Mutating a helical minibinder against dephospho-CoA kinase

A phenylalanine, set among leucines on a helix, was the most distinctive residue of this site on bacterial dephospho-CoA kinase, the enzyme that completes coenzyme A synthesis. A 92-residue minibinder was mutated against it. All structures and binding effects described here were computed, and none was tested in an experiment.

Target sequence: MEIGMKRPVLVGITGGLASGKSTVSRFWATTMDLPRIDIDEVCRQLLAKDMPGWHALRSLLPGTFFTAQGDLDRRRLRTALFVDDELRRQINGLVHPLAQDRLWTLVDRLAESMVLVDIPLLYEAGWQDRFDHHVVVYANRAACCRRLIARDRITPEEAVRSLAVQMPLAEKALLAGHVIDNSGCWLFARLQVMHLARLLAPVSSLTIVLQESP

Starting binder: MKKKKKKRGKKFSKKVEELLSEKIMKIIKILIKAAKEGKITLDEAMELFRKIYEKLEELVDDLPDEEDIEKVVELFMKNQTEKIKLKYKNKK

Here is the predicted structure of the unmutated complex.
């Protein structure tokens, strides 16, 4: 009876640029057979042609941001958002409420007792109170810089500048209920994930999974 | 100081992995608490945490018998916990 009257436990997973948040959240979901909602993917879907985010941006942006077929020119938008903080704030103000509504719709449809939500800007958006637990995937500055340089093919100076734009990852970690250190080898990060997965799992769902997994 | 290059991907039994995960997460919790209390910066806490886990991994990799691992892990982590508490008990 409790399952039908209770929403899933929501675990928000966040981090910083190149801290390895997505790797950790995917491993956690896969290992524990949990649903995972990626907020960036939710936002991307909302911006598809004729979706609510697309309509909101259609009303805000000049037609030059759309293709002849009507699709949002995501490359052009990303470039404009990189250099224009006010435009970024306006677009986030339109899209974030839609993403929140979509998140709750997805959560309401889940039968599982727990869901992982991958959300890079959890604290920046002020969403921490929406989650039962929030986990920061931490990596030290040197590791984040190395990973950012390799991923984006940028200079060390550009990597340092990019990291400085966001809330410092150390500040996020101080706000977090739980921290996973992903500065080193994957084995160590994996051990931390396995521990938290047990610590945060509802007892009944863990028991069911172990018994029903022949 | 001569060190053999260790093979990456040494596998541990489920029992050893559970022990390691429990002890590792206990230390990170203690260090983050010290950082929240202002006794150490978070960056310093996380660096100390990494040094501790690297040494623990090294110790465990060098043990031939898994039955000895539990005893070494317990002693090592107890000693690290006591060092951390003593170091930051007197800090102001």
């Amino acid at each position: 009876m409790e399952i039908g009257m209770k929403r899933p436990v929501l675990v928000g997973i966040t981090g910083g640029l190149a801290s390895g948040k997505s790797t950790v959240s995917r491993f956690w979901a896969t290992t524990m057979d949990l649903p995972r909602i990626d907020i960036d993917e939710v936002c991307r879907q909302l911006l598809a042609k004729d979706m609510p985010g697309w309509h909101a941006l259609r009303s805000l942006l000049p037609g030059t941001f759309f293709t002849a077929q009507g699709d949002l020119d995501r490359r052009r938008l990303r470039t404009a958002l990189f250099v224009d903080d006010e435009l970024r704030r306006q677009i986030n103000g339109l899209v974030h409420p839609l993403a929140q509504d979509r998140l709750w719709t997805l959560v309401d449809r889940l039968a599982e007792s727990m869901v992982l939500v991958d959300i890079p800007l959890l604290y920046e958006a002020g969403w921490q109170d929406r989650f039962d637990h929030h986990v920061v995937v931490y990596a030290n500055r040197a590791a984040c810089c190395r990973r950012l340089i390799a991923r984006d093919r940028i200079t060390p100076e550009e990597a340092v500048r990019s990291l400085a734009v966001q809330m410092p990852l150390a500040e996020k970690a101080l706000l977090a209920g739980h921290v996973i250190d992903n500065s080193g080898c994957w084995l160590f990060a994996r051990l931390q994930v396995m521990h938290l997965a047990r610590l945060l799992a509802p007892v009944s769902s863990l028991t069911i999974v172990l018994q029903e997994s022949p | 100081m001569k060190k053999k290059k260790k093979k990456r991907g040494k596998k541990f039994s489920k029992k050893v992995e559970e022990l390691l995960s429990e002890k590792i997460m206990k230390i990170i919790k203690i260090l983050i608490k010290a950082a929240k209390e202002g006794k150490i910066t978070l960056d310093e806490a996380m660096e100390l945490f990494r040094k501790i886990y690297e040494k623990l991994e090294e110790l465990v990799d060098d043990l031939p018998d898994e039955e000895d691992i539990e005893k070494v892990v317990e002693l090592f982590m107890k000693n690290q916990t006591e060092k951390i508490k003593l170091k930051y008990k007197n800090k102001k």

In the starting model, the binder's first helix ran past the target's Phe188, Leu191, His195 and Val179. Its second helix also reached Phe188, along with Asp181, Tyr138 and a nonpolar patch formed by Ala170, Ala173 and Leu174. Every residue numbered above 92 belongs to the target, and the rest belong to the binder. Each step was built on, and compared with, the best design so far, called the template.

Step 1. E17W, I32Y and E57K were introduced together. Binder Glu17 had formed a salt bridge with target Arg190 and rested on Leu191, Ile32 had packed against Val179, and Glu57 had grazed Leu187. The variant came out behind in the prediction and was dropped. It could not be placed reliably on the target, so its contacts were unknown. Losing the salt bridge was one plausible cause, but the mutations could not be judged separately.

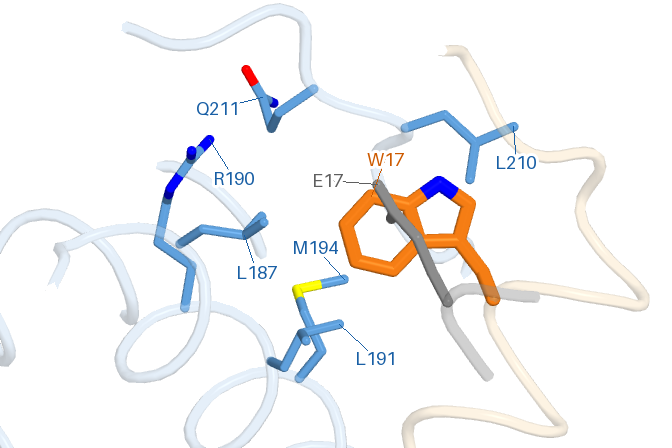
E17W near target Arg190 and Leu191, with the old side chain in gray, the new one in orange and target residues in blue. These views use one predicted model apiece and draw its polar contacts as dashes; only those that persist from model to model count as bonds in the text.

Step 2. D43L replaced an aspartate on the second helix that had hydrogen-bonded to target Tyr138. The mutation was predicted to be damaging and was not kept. No dependable binding geometry emerged. Leucine cannot hydrogen-bond through its side chain, which suggested that a polar group suited this spot better.

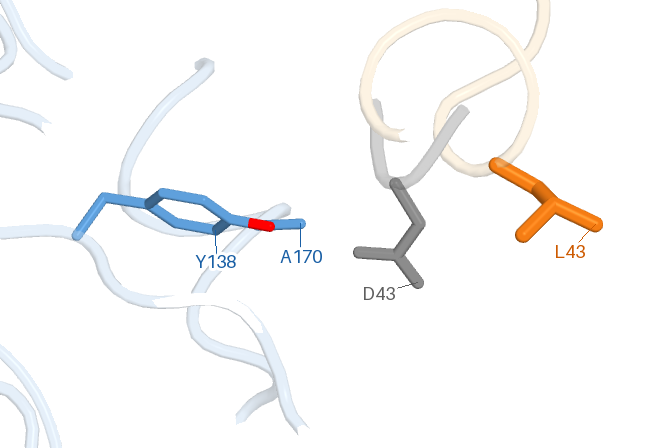
D43L beside target Tyr138 and Ala170.

Step 3. S21G removed the side chain of a first-helix serine that had lain against target Leu191. It was predicted to be tolerated, with no real gain, so the template stayed. Gly21 only brushed Leu191 and His195. Binder Ile24 picked up Gln192 and Glu57 reached Phe188, while Phe49 lost Phe188, and these shifts may have roughly cancelled.

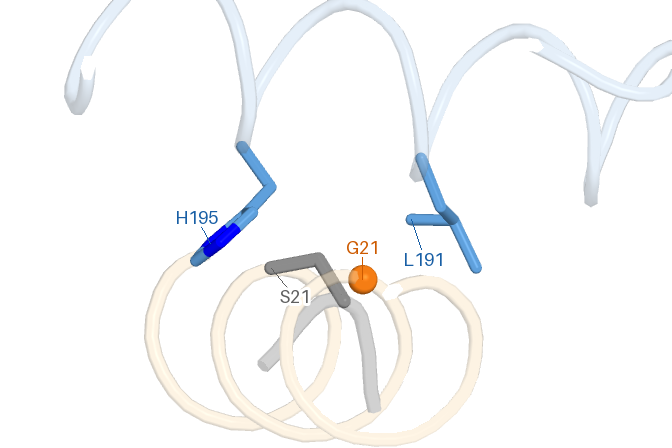
S21G with target Leu191 and His195.

Step 4. F12Y added a hydroxyl to a ring in the loop before the first helix, where Phe12 had made only glancing contact with target Leu187. The variant was a far better predicted binder and became the template. Tyr12 now packed properly against Leu187. Tyrosine suits the edge of an interface, since its ring can cover a nonpolar side chain while its hydroxyl stays in water. That may have helped, though the firmer contact seemed a modest explanation for so large a gain.

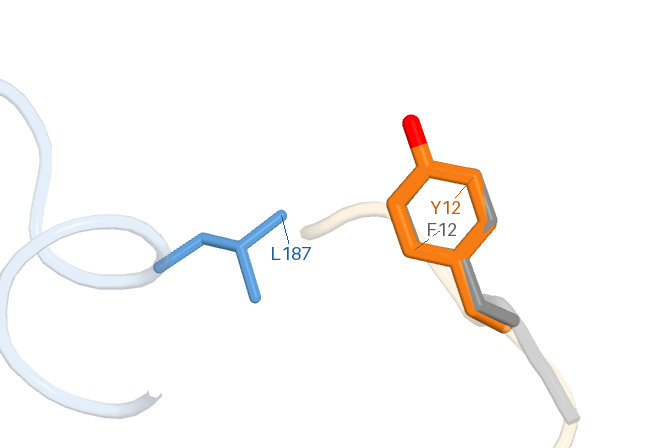
F12Y next to target Leu187.

Step 5. S21G was made again, now with Tyr12 present and Ser21 still lying against target Leu191. It came out far behind in the prediction and was discarded. Gly21 again skimmed Leu191 and His195. Binder Glu22 gained His195 and Ile24 gained Gln192, while Met25 lost Leu196. Glycine offers little packing surface and tends to loosen a helix, but that was equally true in step 3. The contacts did not explain the difference, and the mutation's effect evidently depended on the template.

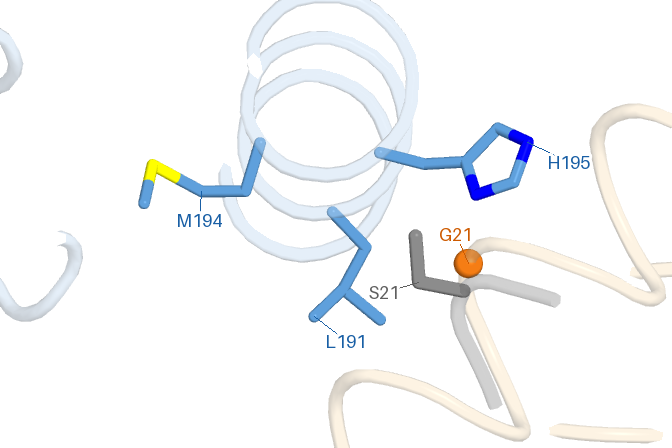
S21G with target Leu191, Met194 and His195.

Step 6. E17D shortened the binder glutamate that had paired with target Arg190 and packed against Leu191. This was predicted to be severely damaging, and Glu17 was retained. The model gave no trustworthy placement of the variant. Because the charge was unchanged, reach probably mattered: glutamate's extra methylene can lie over the leucine while carrying the carboxylate out to the arginine. Aspartate is also less favorable in a helix.

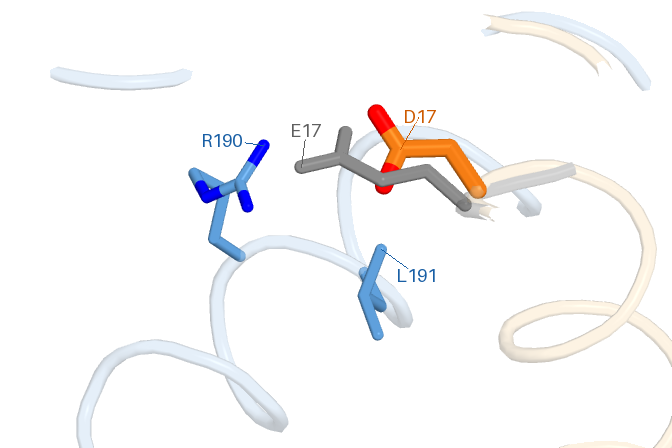
E17D facing target Arg190 and Leu191.

Step 7. L42I, D43E and Y53F were combined on the second helix. Binder Leu42 had packed against target Tyr138, Ala170, Ala173 and Leu174, Asp43 had hydrogen-bonded to Tyr138, and Tyr53 had covered Phe188 and Leu191. The set was predicted to be advantageous, and all three were carried forward. Ile42 held the nonpolar patch but no longer packed on Tyr138, Glu43 only grazed Tyr138 and Ala170, and Phe53 reached Leu187 as well as Phe188 and Leu191. A fully nonpolar ring may have fitted that cluster better, although no mutation could be credited alone. The hydrogen bond from position 43 proved dispensable in this combination, so its loss might not fully explain step 2.

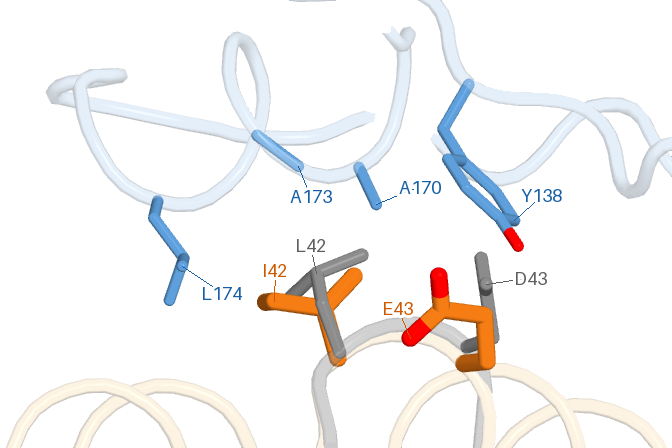
L42I and D43E with target Tyr138, Ala170, Ala173 and Leu174.

Step 8. F53R put a long, positively charged side chain where the binder's ring had met target Leu187, Phe188 and Leu191. The result was a much poorer predicted binder, and the template was unchanged. Arg53 formed a salt bridge with Asp181 and kept Phe188, but left both leucines. Binder Ile24 traded Leu191 for Gln192 and Glu57 gained Phe188, while Phe49 lost Phe188 and Gln192. The new ion pair apparently could not repay the cost of bringing a charge into a nonpolar cluster and disturbing its neighbors.

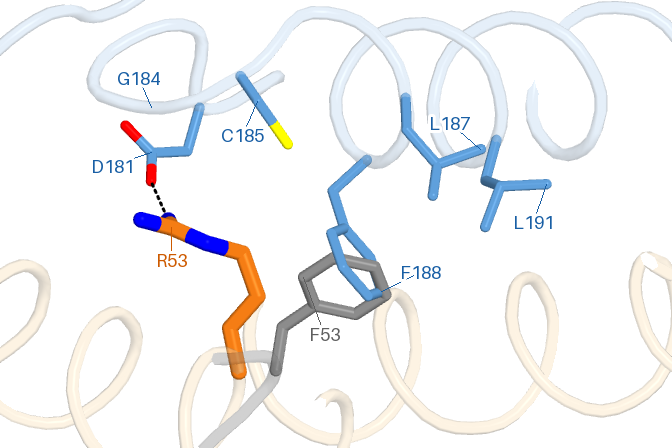
F53R among target Asp181, Leu187, Phe188 and Leu191.

Step 9. F53D placed a short, negatively charged side chain at the same position, again replacing the ring that had covered target Leu187, Phe188 and Leu191. The prediction put it far behind, and it was set aside. Asp53 still touched Phe188 but sat close to the like charge of Asp181. Binder Phe49 lost Phe188, and Arg50 lost Ser183 and Phe188. Repulsion probably added to the cost of shielding a charged group from water.

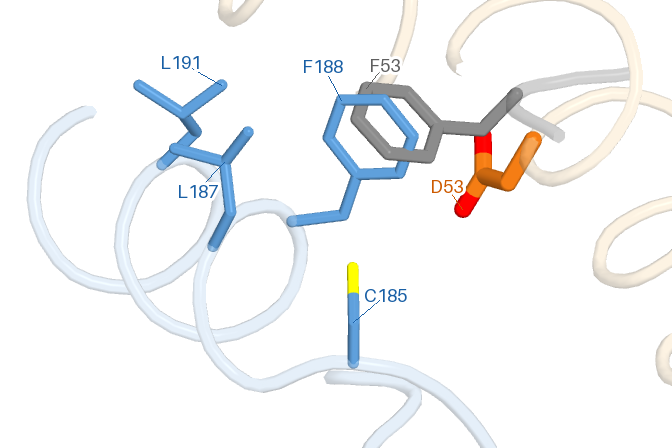
F53D with target Leu187, Phe188 and Leu191.

Step 10. I32V trimmed a carbon from the first-helix residue that had packed against Val179 on a target strand. Predicted binding was poorer, so Ile32 stayed. Val32 kept the same partner, and the contacts showed no obvious loss. The smaller side chain may simply have filled the space less completely.

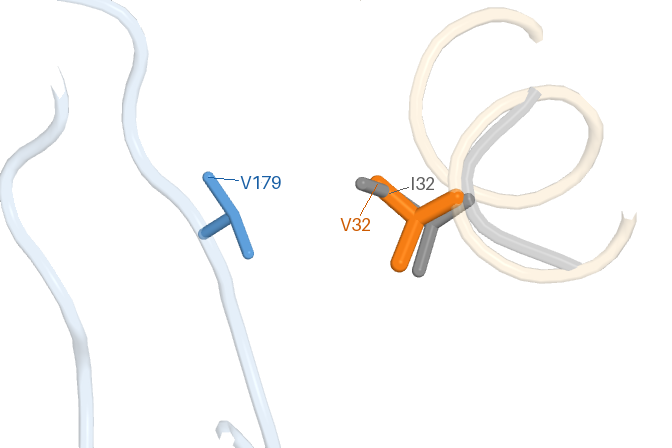
I32V against target Val179.

Step 11. S21V exchanged the serine for a branched, nonpolar residue. In this template, binder Ser21 had packed against target Leu191 and hydrogen-bonded to both its backbone and Arg198. The mutation was predicted to be damaging and was not adopted. Val21 packed against Leu191 and His195 without those hydrogen bonds, while binder Ile24 lost Leu191 and Met25 lost Leu196. A small hydroxyl-bearing side chain seemed to fit best, although step 3 had shown that it was not needed in every background.

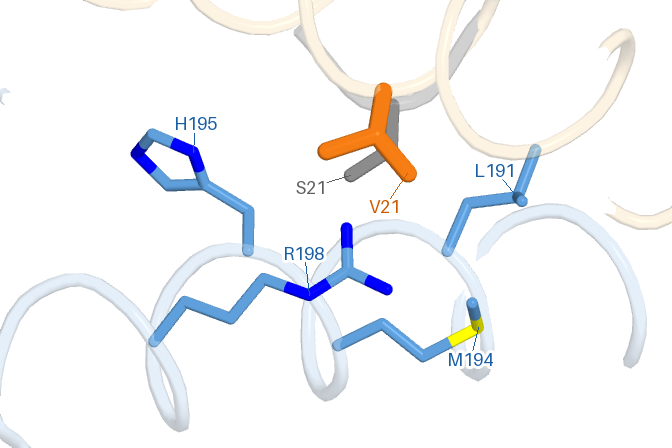
S21V near target Leu191, His195 and Arg198.

Step 12. I24L changed the branching of a first-helix side chain that had rested on target Phe188 and Leu191. It came out ahead in the prediction and joined the template. Leu24 touched the same residues, so the contacts alone did not account for the gain. Leucine branches farther from the backbone and favors helices more than isoleucine does, which may have given a more comfortable fit.

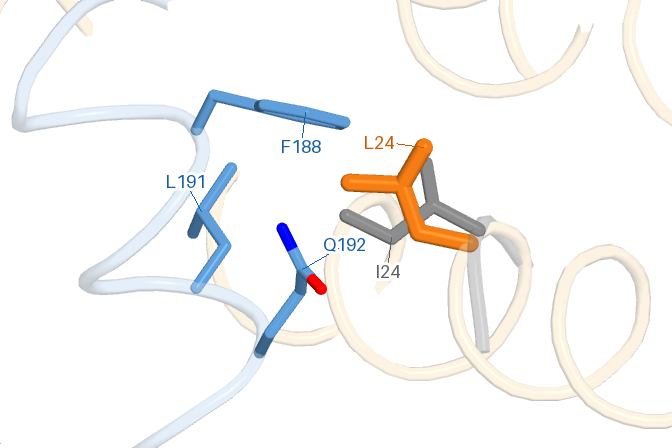
I24L with target Phe188, Leu191 and Gln192.

Step 13. E18R, E43L and R50M were made together. Binder Glu18 had lightly touched target Arg198, Glu43 had grazed Tyr138 and Ala170, and Arg50 had packed against Ser183 and Phe188. The combination was predicted to be highly damaging and was abandoned. Its position on the target was uncertain. Arg18 could have repelled Arg198, leucine at 43 had already fared poorly, and methionine removed a positive charge near Asp181, but their shares could not be separated.

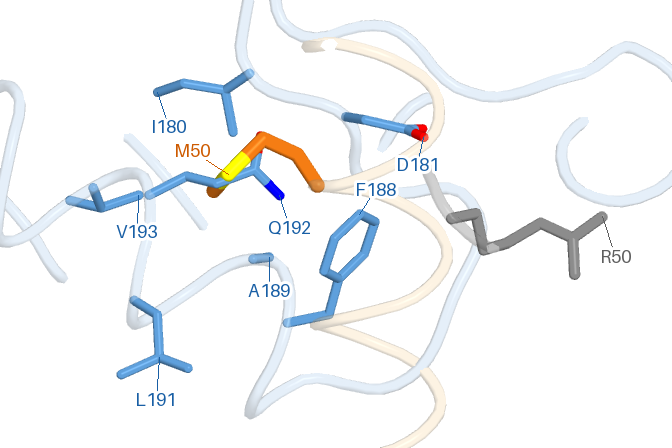
R50M, with the variant laid onto the earlier design's pose, near target Asp181, Phe188 and Gln192.

Step 14. F53N put a small, neutral amide in place of the binder ring that had packed against target Leu187, Phe188 and Leu191. It was predicted to be tolerated, finishing about level, and Phe53 remained. Asn53 kept only Phe188. Binder Phe49 and Arg50 lost the same contacts as in step 9, while Leu20 and Glu57 gained Phe188 and may have compensated. The ring was therefore not essential, and charge became the likelier problem in steps 8 and 9, although those used an earlier template.

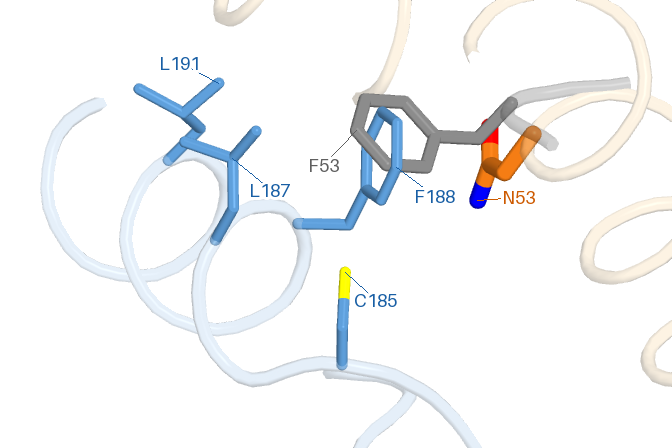
F53N with target Leu187, Phe188 and Leu191.

Step 15. L56F enlarged a second-helix residue that had made no consistent contact with the target. The variant was a far poorer predicted binder and was left out. It had no well-defined binding mode, and the interface offered no explanation. The ring may have crowded the binder's own helices, disturbing the surface they presented.

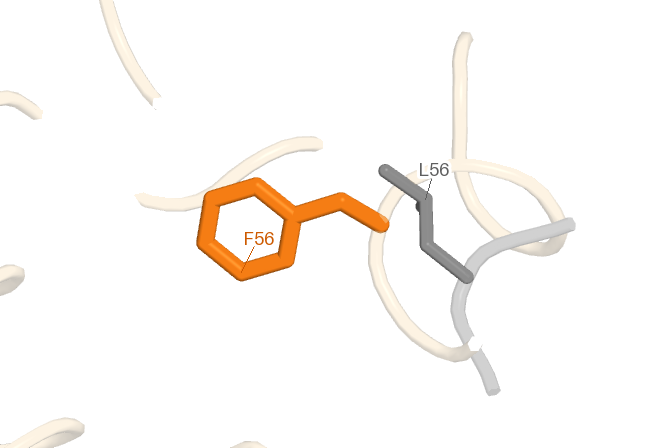
L56F, with no target residue close enough to be drawn.

Step 16. E17P, I42V and R50I were introduced together. Binder Glu17 had engaged target Arg190 and Leu191, Ile42 had packed against Tyr138, Ala170, Ala173 and Leu174 in this template, and Arg50 had lain against Ser183 and Phe188. The variant fell far behind in the prediction and was not kept. The model could not settle on a credible complex. Proline would remove the salt bridge and could distort the helix, while the shorter residues at 42 and 50 might have lost packing. None was tested alone.

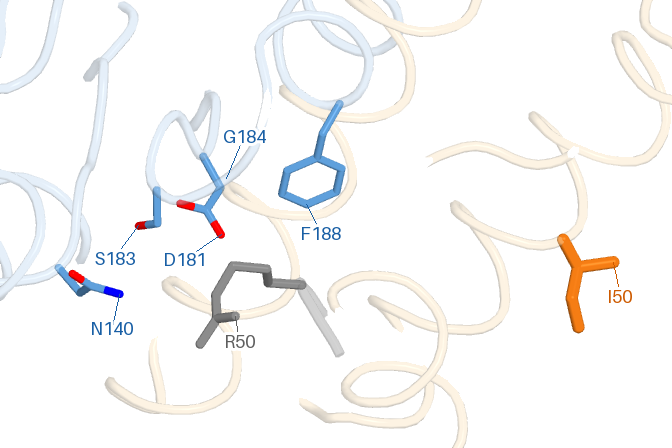
R50I, with the variant laid onto the earlier design's pose, near target Asp181, Ser183 and Phe188.

The best design was the template from step 12, carrying F12Y, I24L, L42I, D43E and Y53F. It was a far better predicted binder than the start, and its interface was modeled with confidence.

Final binder: MKKKKKKRGKKYSKKVEELLSEKLMKIIKILIKAAKEGKITIEEAMELFRKIFEKLEELVDDLPDEEDIEKVVELFMKNQTEKIKLKYKNKK

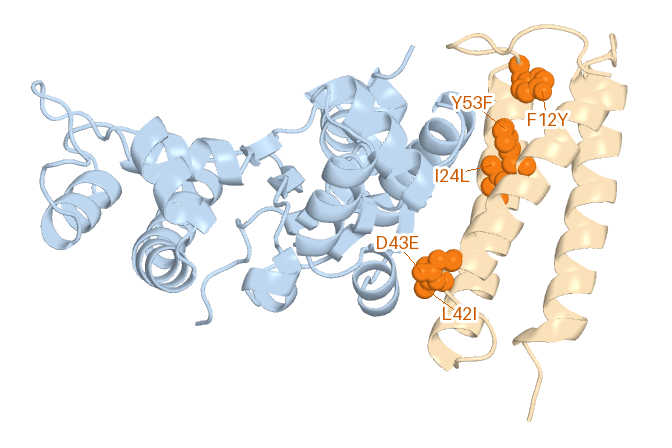
The final complex, with the target in pale blue, the binder in pale orange and side chains that differ from the start as orange spheres.

The predictions favored a largely nonpolar face over the target's Leu187, Phe188 and Leu191, supplied by binder Tyr12, Leu20, Leu24, Phe49 and Phe53. Tyrosine at 12 and leucine at 24 each helped on their own, while position 53 accepted phenylalanine or neutral asparagine. The interface extended through Ile28 and Ile32 on Val179, Ile42 on the patch around Leu174, and Met46 on Tyr138 and Asp181.

Among polar residues, the predictions favored glutamate at 17 to reach Arg190, serine at 21 to bond with the Leu191 backbone, and an acidic residue over leucine at 43. Arg50 was replaced only in combinations, so its importance remained uncertain. The models argued against either charge at 53, a shorter side chain at 17 or 32, valine at 21, glycine there once Tyr12 was present, and a bulky ring at 56.